# Fitting a minibinder to a Helicobacter fucosyltransferase

A surface that mixes aromatic rings with charged and polar groups poses an awkward chemical problem. A binder gains by covering the oily parts, but any polar group it pulls away from water needs a new partner. Here the surface belongs to a putative alpha-1,2-fucosyltransferase from Helicobacter fennelliae, and the design is a 69-residue minibinder.

The target sequence, possibly one domain of the protein: MLQEIKTKNFNNKSYFNGLFQDYRYFHHIRESLLQDFTLKSPLQGNNATLKAHITSTLDSAFLHIRRGDYLSNNNWYFVKLGSAYYNSAIRLLKSKIPKPHIFVFSDDKQWCKNHFLSYLDNEVKDNVSFEFIQGNTQADATKEMELMRSCQNAIIANSTFSWWASYLIQNPNKIIICPSRFFL

The starting binder: MKPLIFKGKPTLSDEEIEERSEKLTEKVVKKLEKNGVKVTEEMKDNLLFYFFMRYALGDEEVEKEFGVN

Co-folded model of the target and the binder:
């Protein structure tokens, strides 16, 4: 049975999902959204330090892992992303950026820190630096978005949240890798 | 799963992205309903967003993939 990462339970993420899922407003508000993220969510403390670190990191990419509650969501038709996707996505990223620095973001940060690397083939991990972003909760969605969009490139999940983060990356040469299927 | 890769800025205008996304969503919804899938409004919105995402990232092959040859 396929399972989905539930992305609509964040207070801020619910706001973003509602706004971004109304496609009639998407293109008309893009610049306003960029301003809102810059003005309404100035990073402080650990997140300001993380943003400075990410911004100074060459060949950076975020990688988003969605694990959420698979049993209680009306989105039963979403594809569950597993090792096959992440191995293939990192190989594809490496074909363009041979020594990437990957910042891992997830709604299940402890699982990712403890287990995500075991999903990866040994050759996929070669010449790749991994950092697992910690400290933020689901209430910190706008802070997570700001950190993610501060990377140069992206490997996204089948998630509106990580897609928006990738879209808002300002690197004109950004490489965005996404699943070929969001749905069954 | 085979990933997709996008680089740089898409070539489609904002108006083309919206129009193509709406048309592809309508075609896919009709195909799903013809095959017995009950398509909710939430499913339609998610499909529309997904196609919008693909076009906004510059993917002009998505129509072939979803059976609109």
């Amino acid at each position: 049975m396929l399972q989905e990462i539930k992305t609509k339970n964040f207070n801020n993420k619910s706001y973003f999902n509602g706004l971004f899922q109304d496609y009639r407003y998407f293109h008309h508000i893009r610049e306003s959204l960029l301003q809102d993220f810059t003005l309404k969510s100035p990073l402080q403390g650990n997140n300001a330090t993380l943003k400075a670190h990410i911004t100074s990191t060459l060949d950076s990419a975020f990688l988003h892992i969605r694990r959420g509650d698979y049993l209680s969501n009306n989105n039963w038709y979403f594809v569950k992303l597993g090792s096959a996707y992440y191995n293939s996505a990192i190989r594809l990223l490496k074909s363009k950026i041979p020594k990437p620095h990957i910042f891992v973001f997830s709604d299940d940060k402890q699982w990712c820190k403890n287990h995500f690397l075991s999903y990866l083939d040994n050759e996929v991990k070669d010449n790749v630096s991994f950092e697992f972003i910690q400290g933020n909760t689901q209430a910190d969605a706008t802070k997570e978005m700001e950190l993610m969009r501060s990377c140069q490139n992206a490997i996204i999940a089948n998630s509106t949240f990580s897609w928006w983060a990738s879209y808002l990356i300002q690197n004109p040469n950004k490489i965005i890798i996404c699943p070929s299927r969001f749905f069954l | 799963m085979k990933p997709l890769i996008f680089k740089g800025k898409p070539t489609l205008s904002d108006e083309e992205i919206e129009e193509r996304s709406e048309k592809l969503t309508e075609k896919v919804v009709k195909k799903l309903e013809k095959n017995g899938v009950k398509v909710t409004e939430e499913m339609k919105d998610n499909l529309l967003f997904y196609f919008f995402m693909r076009y906004a990232l510059g993917d002009e092959e998505v129509e072939k993939e979803f059976g609109v040859n």

All structures and binding outcomes here come from computed models of the complex, with nothing measured. Each round makes one replacement in the working design, the best binder so far, and compares the two.

## 1. Y50M

What is the verdict on Y50M: tighter, looser or the same binding?

Result: About the same, by prediction.

Binder position 50, in the second helix, trades an aromatic ring for a flexible, sulfur-containing chain. Neither version can be placed reliably on the target, so there are no contacts to compare. Y50 stays.

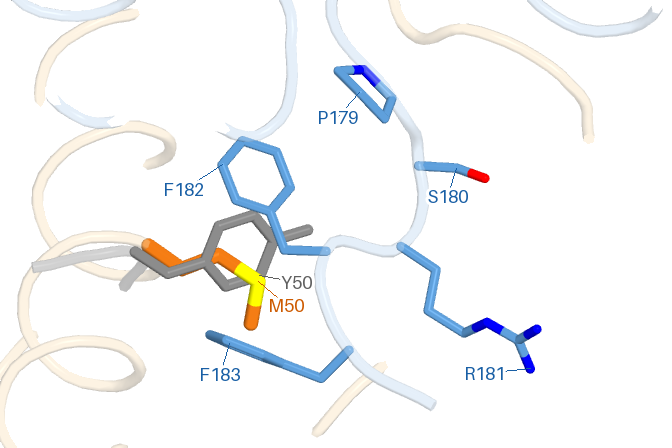
Y50M beside target residues P179 to F183, with the old side chain gray, the new one orange and the target's residues blue. Here and below, any dashes link polar atoms that lie close in one sampled model; a bond that most other predictions lack is treated as absent in the text.

## 2. E18S

Could E18S cost the binder some of its grip?

Result: No, the modelled grip stays much as before.

Serine shortens this side chain in the binder's first helix and removes a negative charge. The docking remains uncertain, and the replacement is dropped.

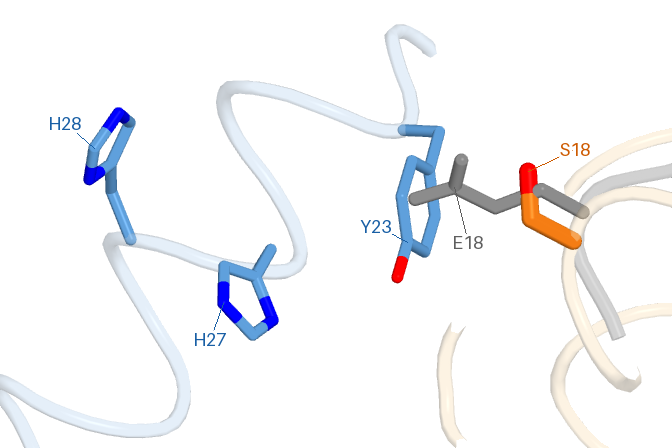
E18S with target residues Y23, H27 and H28.

## 3. L4F

Would L4F bind more weakly than the working design, or more strongly?

Result: More weakly, the prediction suggests.

A branched side chain on the binder's strand becomes a larger, flat ring. With no dependable structure for either complex, the cause is unclear. L4 stays.

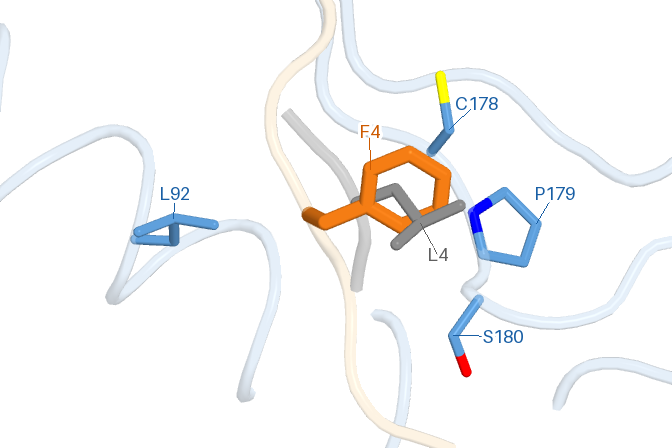
L4F with target residues L92, C178, P179 and S180.

## 4. I5D

What is the predicted effect of I5D on binding?

Result: Decline.

Aspartate puts a charge on the binder's strand and generally suits strands less well than isoleucine. Either property might matter, but neither complex is modelled well enough to tell. I5 is retained.

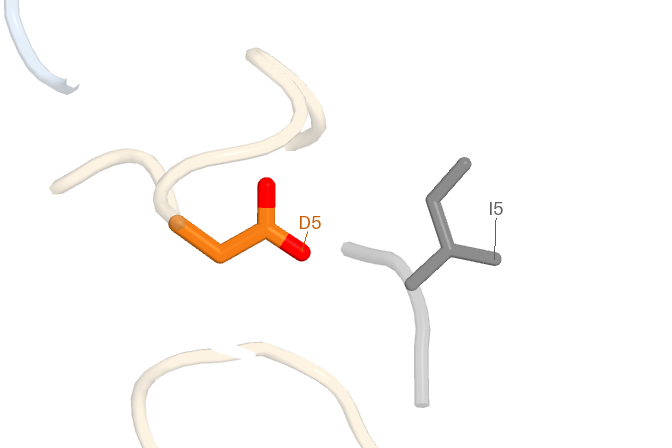
I5D, with the old binder laid onto the new pose.

## 5. L57W

Does L57W make binding tighter, make it looser or leave it the same?

Result: The computed binding is about the same.

Tryptophan adds a broad aromatic surface to the binder's second helix, yet the binder still finds no convincing seat. The starting sequence remains the working design.

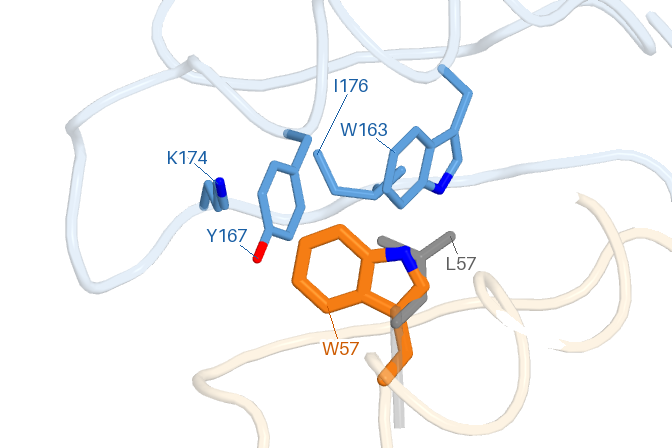
L57W with target residues W163, Y167, K174 and I176.

## 6. F6L

Could F6L loosen the binder's hold?

Result: No, the predicted hold becomes far tighter.

The binder now has a credible position on the target. Its L6, on the strand, rests against target W163 and C178, while its backbone hydrogen-bonds to that of target I176, as neighboring strands do in a sheet.

Both side chains are hydrophobic, so shape is the likely difference: the smaller leucine may let the strands meet where a rigid ring could not. F6L enters the working design.

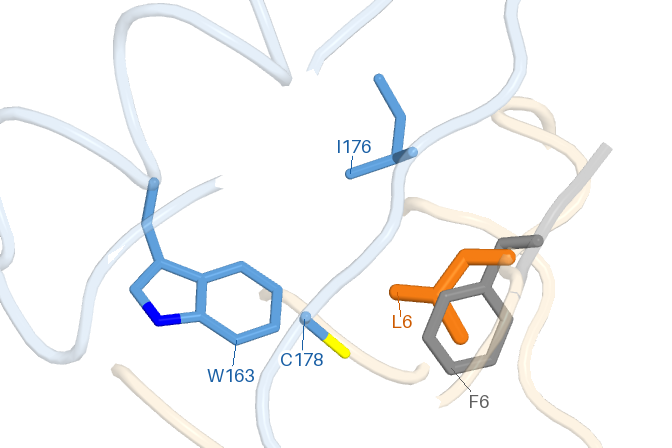
F6L with target residues W163, I176 and C178.

## 7. L4I

Would the L4I variant be a weaker binder or a stronger one?

Result: Probably neither; the predictions are roughly equal.

Either isomer on the binder's strand touches target C178 and S180 and makes a backbone hydrogen bond with C178. Binder R54 gains a hydrogen bond to the backbone of target S180, without evident benefit. L4 stays.

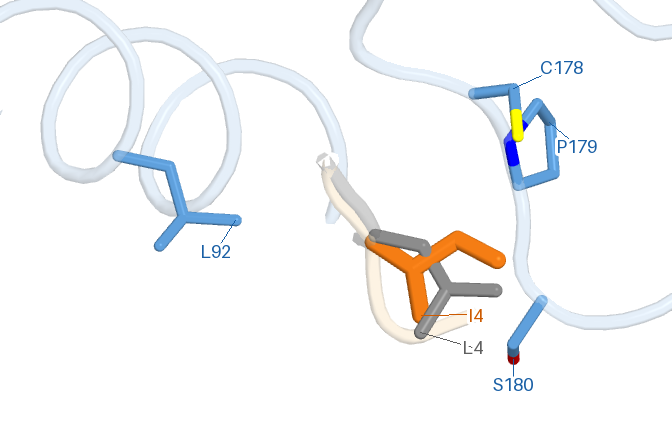
L4I with target residues L92, C178, P179 and S180.

## 8. Y50M

With F6L in place, what verdict describes the predicted effect of Y50M?

Result: Improvement.

Binder M50 lies against target W163 and F182, just as tyrosine does. Elsewhere, binder D14 gains a hydrogen bond to target H27, binder V37 meets target W76, and binder F52 reaches target R24.

Flexible methionine may fit these rings more comfortably and let the helices settle. The same replacement is neutral in round 1, perhaps because it can only help a binder that is already seated. Y50M is carried forward.

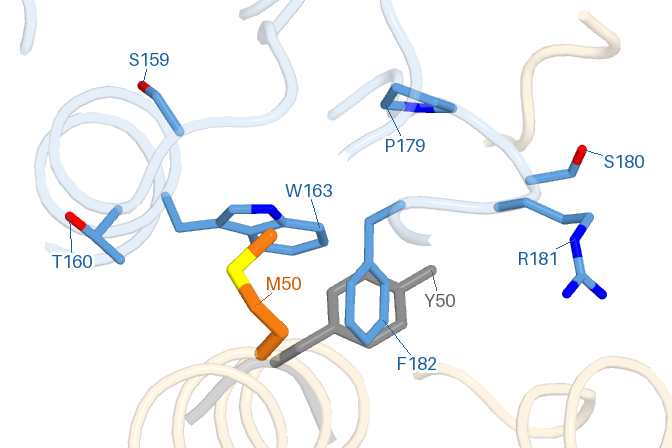
Y50M with target residues including T160, W163 and F182.

## 9. I5Y

What is the call on I5Y: tighter, looser or unchanged?

Result: Far looser, by prediction.

Binder I5 nestles against target L92, K96 and I175. With tyrosine there, the complex no longer has a trustworthy arrangement. The long ring may be too bulky to let the strands pair. Since aspartate also fares poorly, a compact hydrophobic residue seems preferred, and I5 stays.

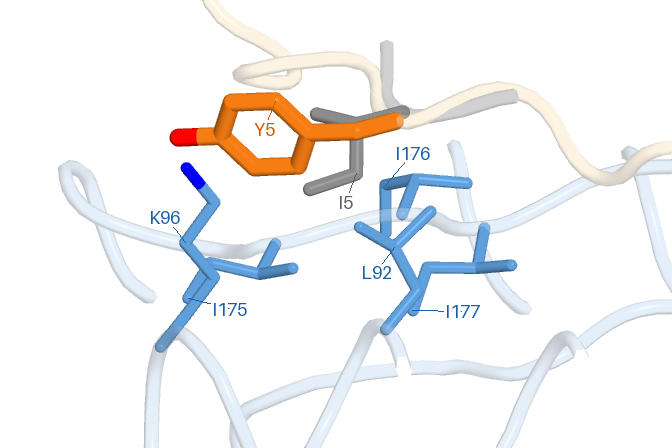
I5Y with target residues L92, K96 and I175 to I177.

## 10. L4I

Could L4I cost any grip now that the binder carries Y50M?

Result: No, the computed grip is about the same.

Isoleucine again preserves the packing against target C178 and S180 and the backbone bond to C178. The position appears indifferent to where a side chain of this size branches. The working design keeps leucine.

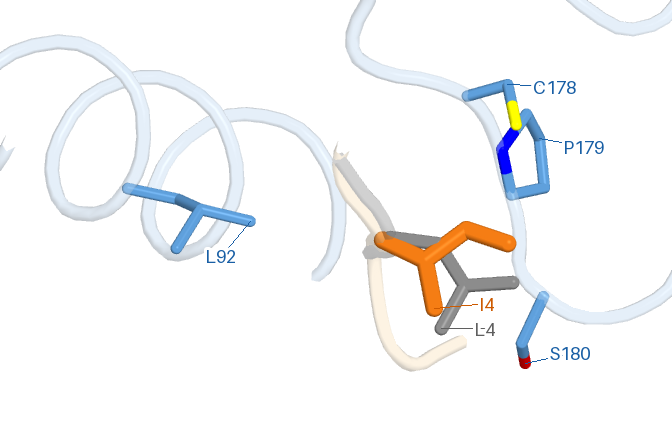
L4I beside target residues L92 and C178 to S180.

## 11. K9E

Would K9E weaken binding or strengthen it?

Result: Weaken it, according to the prediction.

This replacement reverses a charge in a binder loop. Neither lysine nor glutamate holds a lasting contact with the target here, so the contacts do not explain the loss. K9 stays.

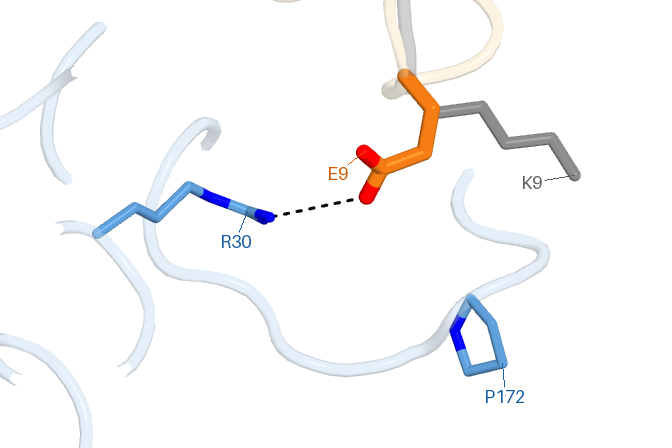
K9E with target residues R30 and P172.

## 12. F52M

Which word sums up the modelled effect of F52M?

Result: Decline.

Binder F52, in the second helix, lies against target Y23, R24 and H27. Methionine keeps Y23 but exchanges the others for target F26. The salt bridge from binder E22 to target R24 disappears, as does the contact of binder F49 with target Y23.

Binder M53 and L57 gain contacts with target F26 and I176, respectively, but apparently too little to compensate. The flat ring may help hold target R24 in place. F52 stays.

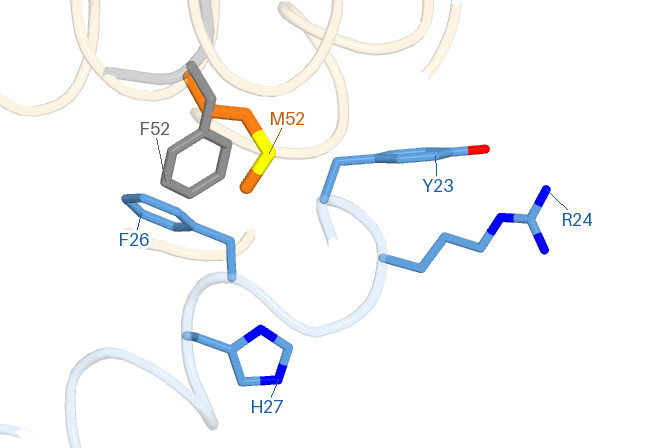
F52M with target residues Y23, R24, F26 and H27.

## 13. K7N

Might K7N cost the binder some of its hold?

Result: No, the predicted hold tightens.

In this binder loop, lysine and asparagine both only graze target K174. The new contact is nearby, where binder K9 hydrogen-bonds to the backbone of target P172. Asparagine often suits turns and may reshape the loop, and removing a positive charge near target K174 could also ease repulsion. K7N joins the working design.

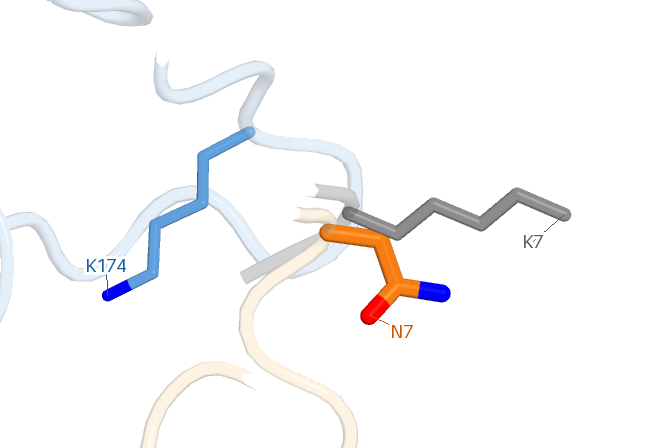
K7N with target residue K174.

## 14. L47Q

Could L47Q loosen the grip on the target?

Result: Yes, the modelled grip loosens greatly.

Binder L47, in the second helix, sits against target F183. With glutamine, the binder can no longer be placed with confidence. A polar amide is probably a poor partner for that oily ring, and might also disturb the binder's own packing. L47 stays.

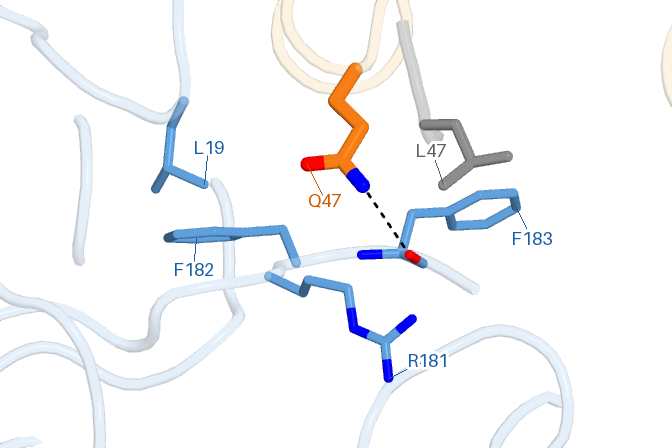
L47Q with target residues L19, R181, F182 and F183.

## 15. F52M

With K7N in place, would F52M bind more weakly or more strongly?

Result: More weakly, the prediction again says.

Methionine touches target F26 and gives up the ring's contacts with Y23, R24 and H27. Binder E22 again loses its salt bridge to target R24. Binder F49 also leaves target W163, and the backbone hydrogen bond linking binder E65 to target R181 goes. The repeated loss suggests that the ring supports this whole patch, and F52 is kept.

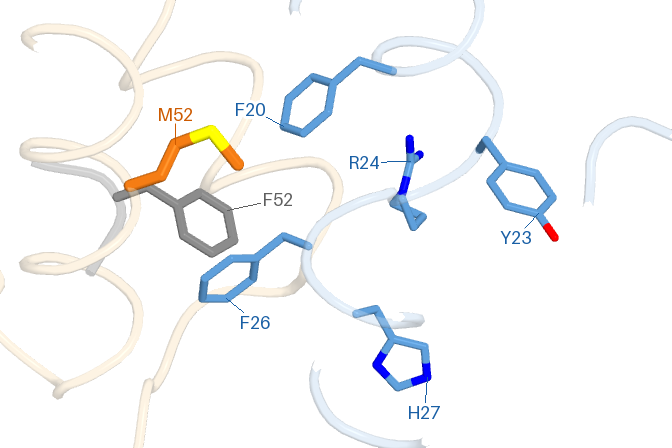
F52M with target residues F20, Y23, R24, F26 and H27.

## 16. L48N

How much is L48N expected to change binding?

Result: Negligibly.

Binder L48, in the second helix, only brushes target Y23, whereas asparagine hydrogen-bonds to it. Binder E42 also gains packing and a hydrogen bond with target N74. These bonds may simply repay the cost of taking polar groups out of water. L48 stays.

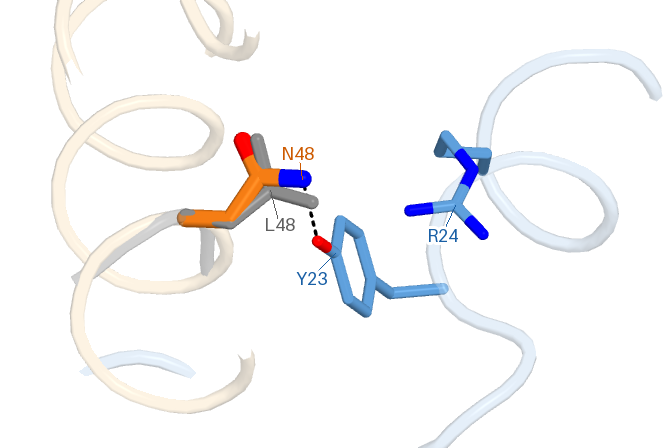
L48N with target residues Y23 and R24.

## 17. L48F

What is the verdict on L48F: tighter, looser or the same?

Result: Looser, as modelled.

Where leucine skims target Y23, phenylalanine presses against target F20, and binder D45 gains a contact with target Q21. However, target R24 loses its packing with binder E18 and its salt bridge with binder E22, while binder F52 parts from target H27. The larger ring may shift the helices away from more valuable contacts. L48F is dropped.

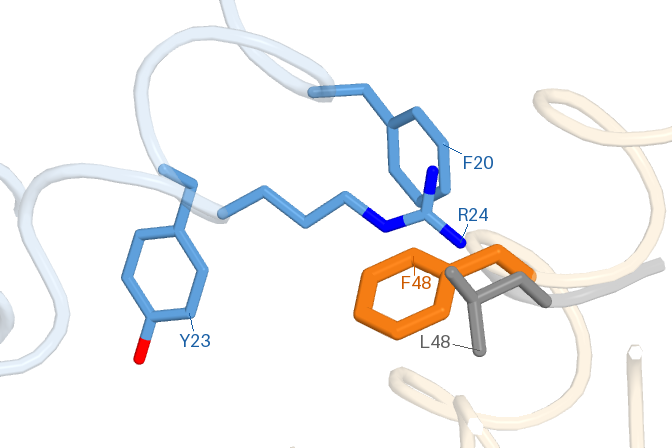
L48F with target residues F20, Y23 and R24.

## 18. I17D

Could I17D cost the binder some of its grip?

Result: Yes, the predicted grip loosens sharply.

Binder I17, in the first helix, makes only glancing contact with target H27, and aspartate finds no steady partner. Although binder I5 picks up target I175, binder M53 leaves target W164, and binder K9 and R54 lose their hydrogen bonds to the backbones of target P172 and P179, respectively.

Such scattered losses suggest that isoleucine supports the binder's own shape, which a short, charged residue poorly suited to helices could upset. I17 stays.

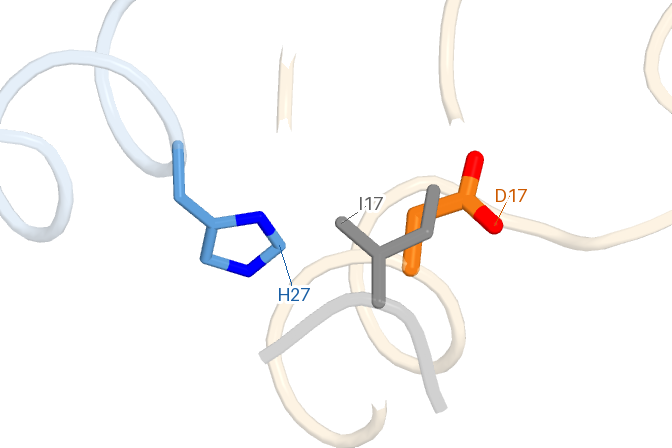
I17D with target residue H27.

## The resulting design

The best design is F6L+K7N+Y50M: MKPLILNGKPTLSDEEIEERSEKLTEKVVKKLEKNGVKVTEEMKDNLLFMFFMRYALGDEEVEKEFGVN

It is predicted to bind far better than the start, though confidence in its modelled interface is only moderate.

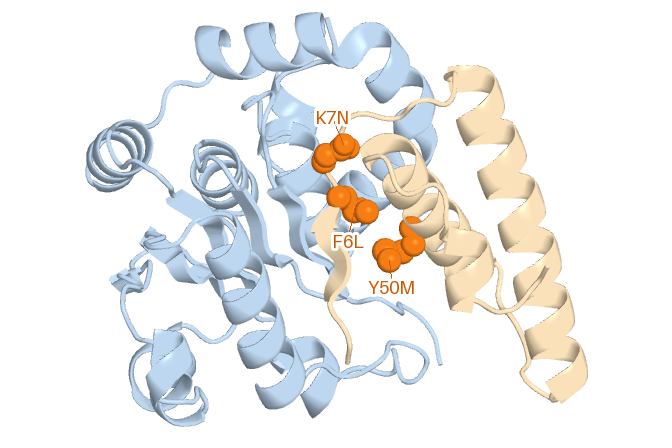
The whole final complex, with the target pale blue, the binder pale orange and the side chains of F6L+K7N+Y50M as orange spheres.

## What this target wants from a binder

The predictions favor a binder strand that pairs with the target's, with binder L4 and L6 bonding to the backbones of target C178 and I176. Its side chains do best when aliphatic and moderate in size: leucine or isoleucine at 4, isoleucine at 5 and leucine at 6. The aromatic residues tried at these positions all fare worse.

Along the binder's second helix, they favor a hydrophobic face matched to the target's rings. That means leucine at 47 against target F183, methionine at 50 against target W163 and F182, and phenylalanine at 52 against target Y23, R24 and H27. Binder F49 and M53 also cover target W163 and W164, though neither is varied here.

At the edges, they favor asparagine at binder position 7, lysine at 9 and isoleucine at 17, despite little direct contact. The salt bridge from binder E22 to target R24 looks worth protecting, since every variant that loses it is predicted to bind more weakly. The choices to avoid, on these predictions, are aspartate at binder position 5 or 17, glutamate at 9, glutamine at 47, phenylalanine at 48, methionine at 52 and bulky rings along the strand.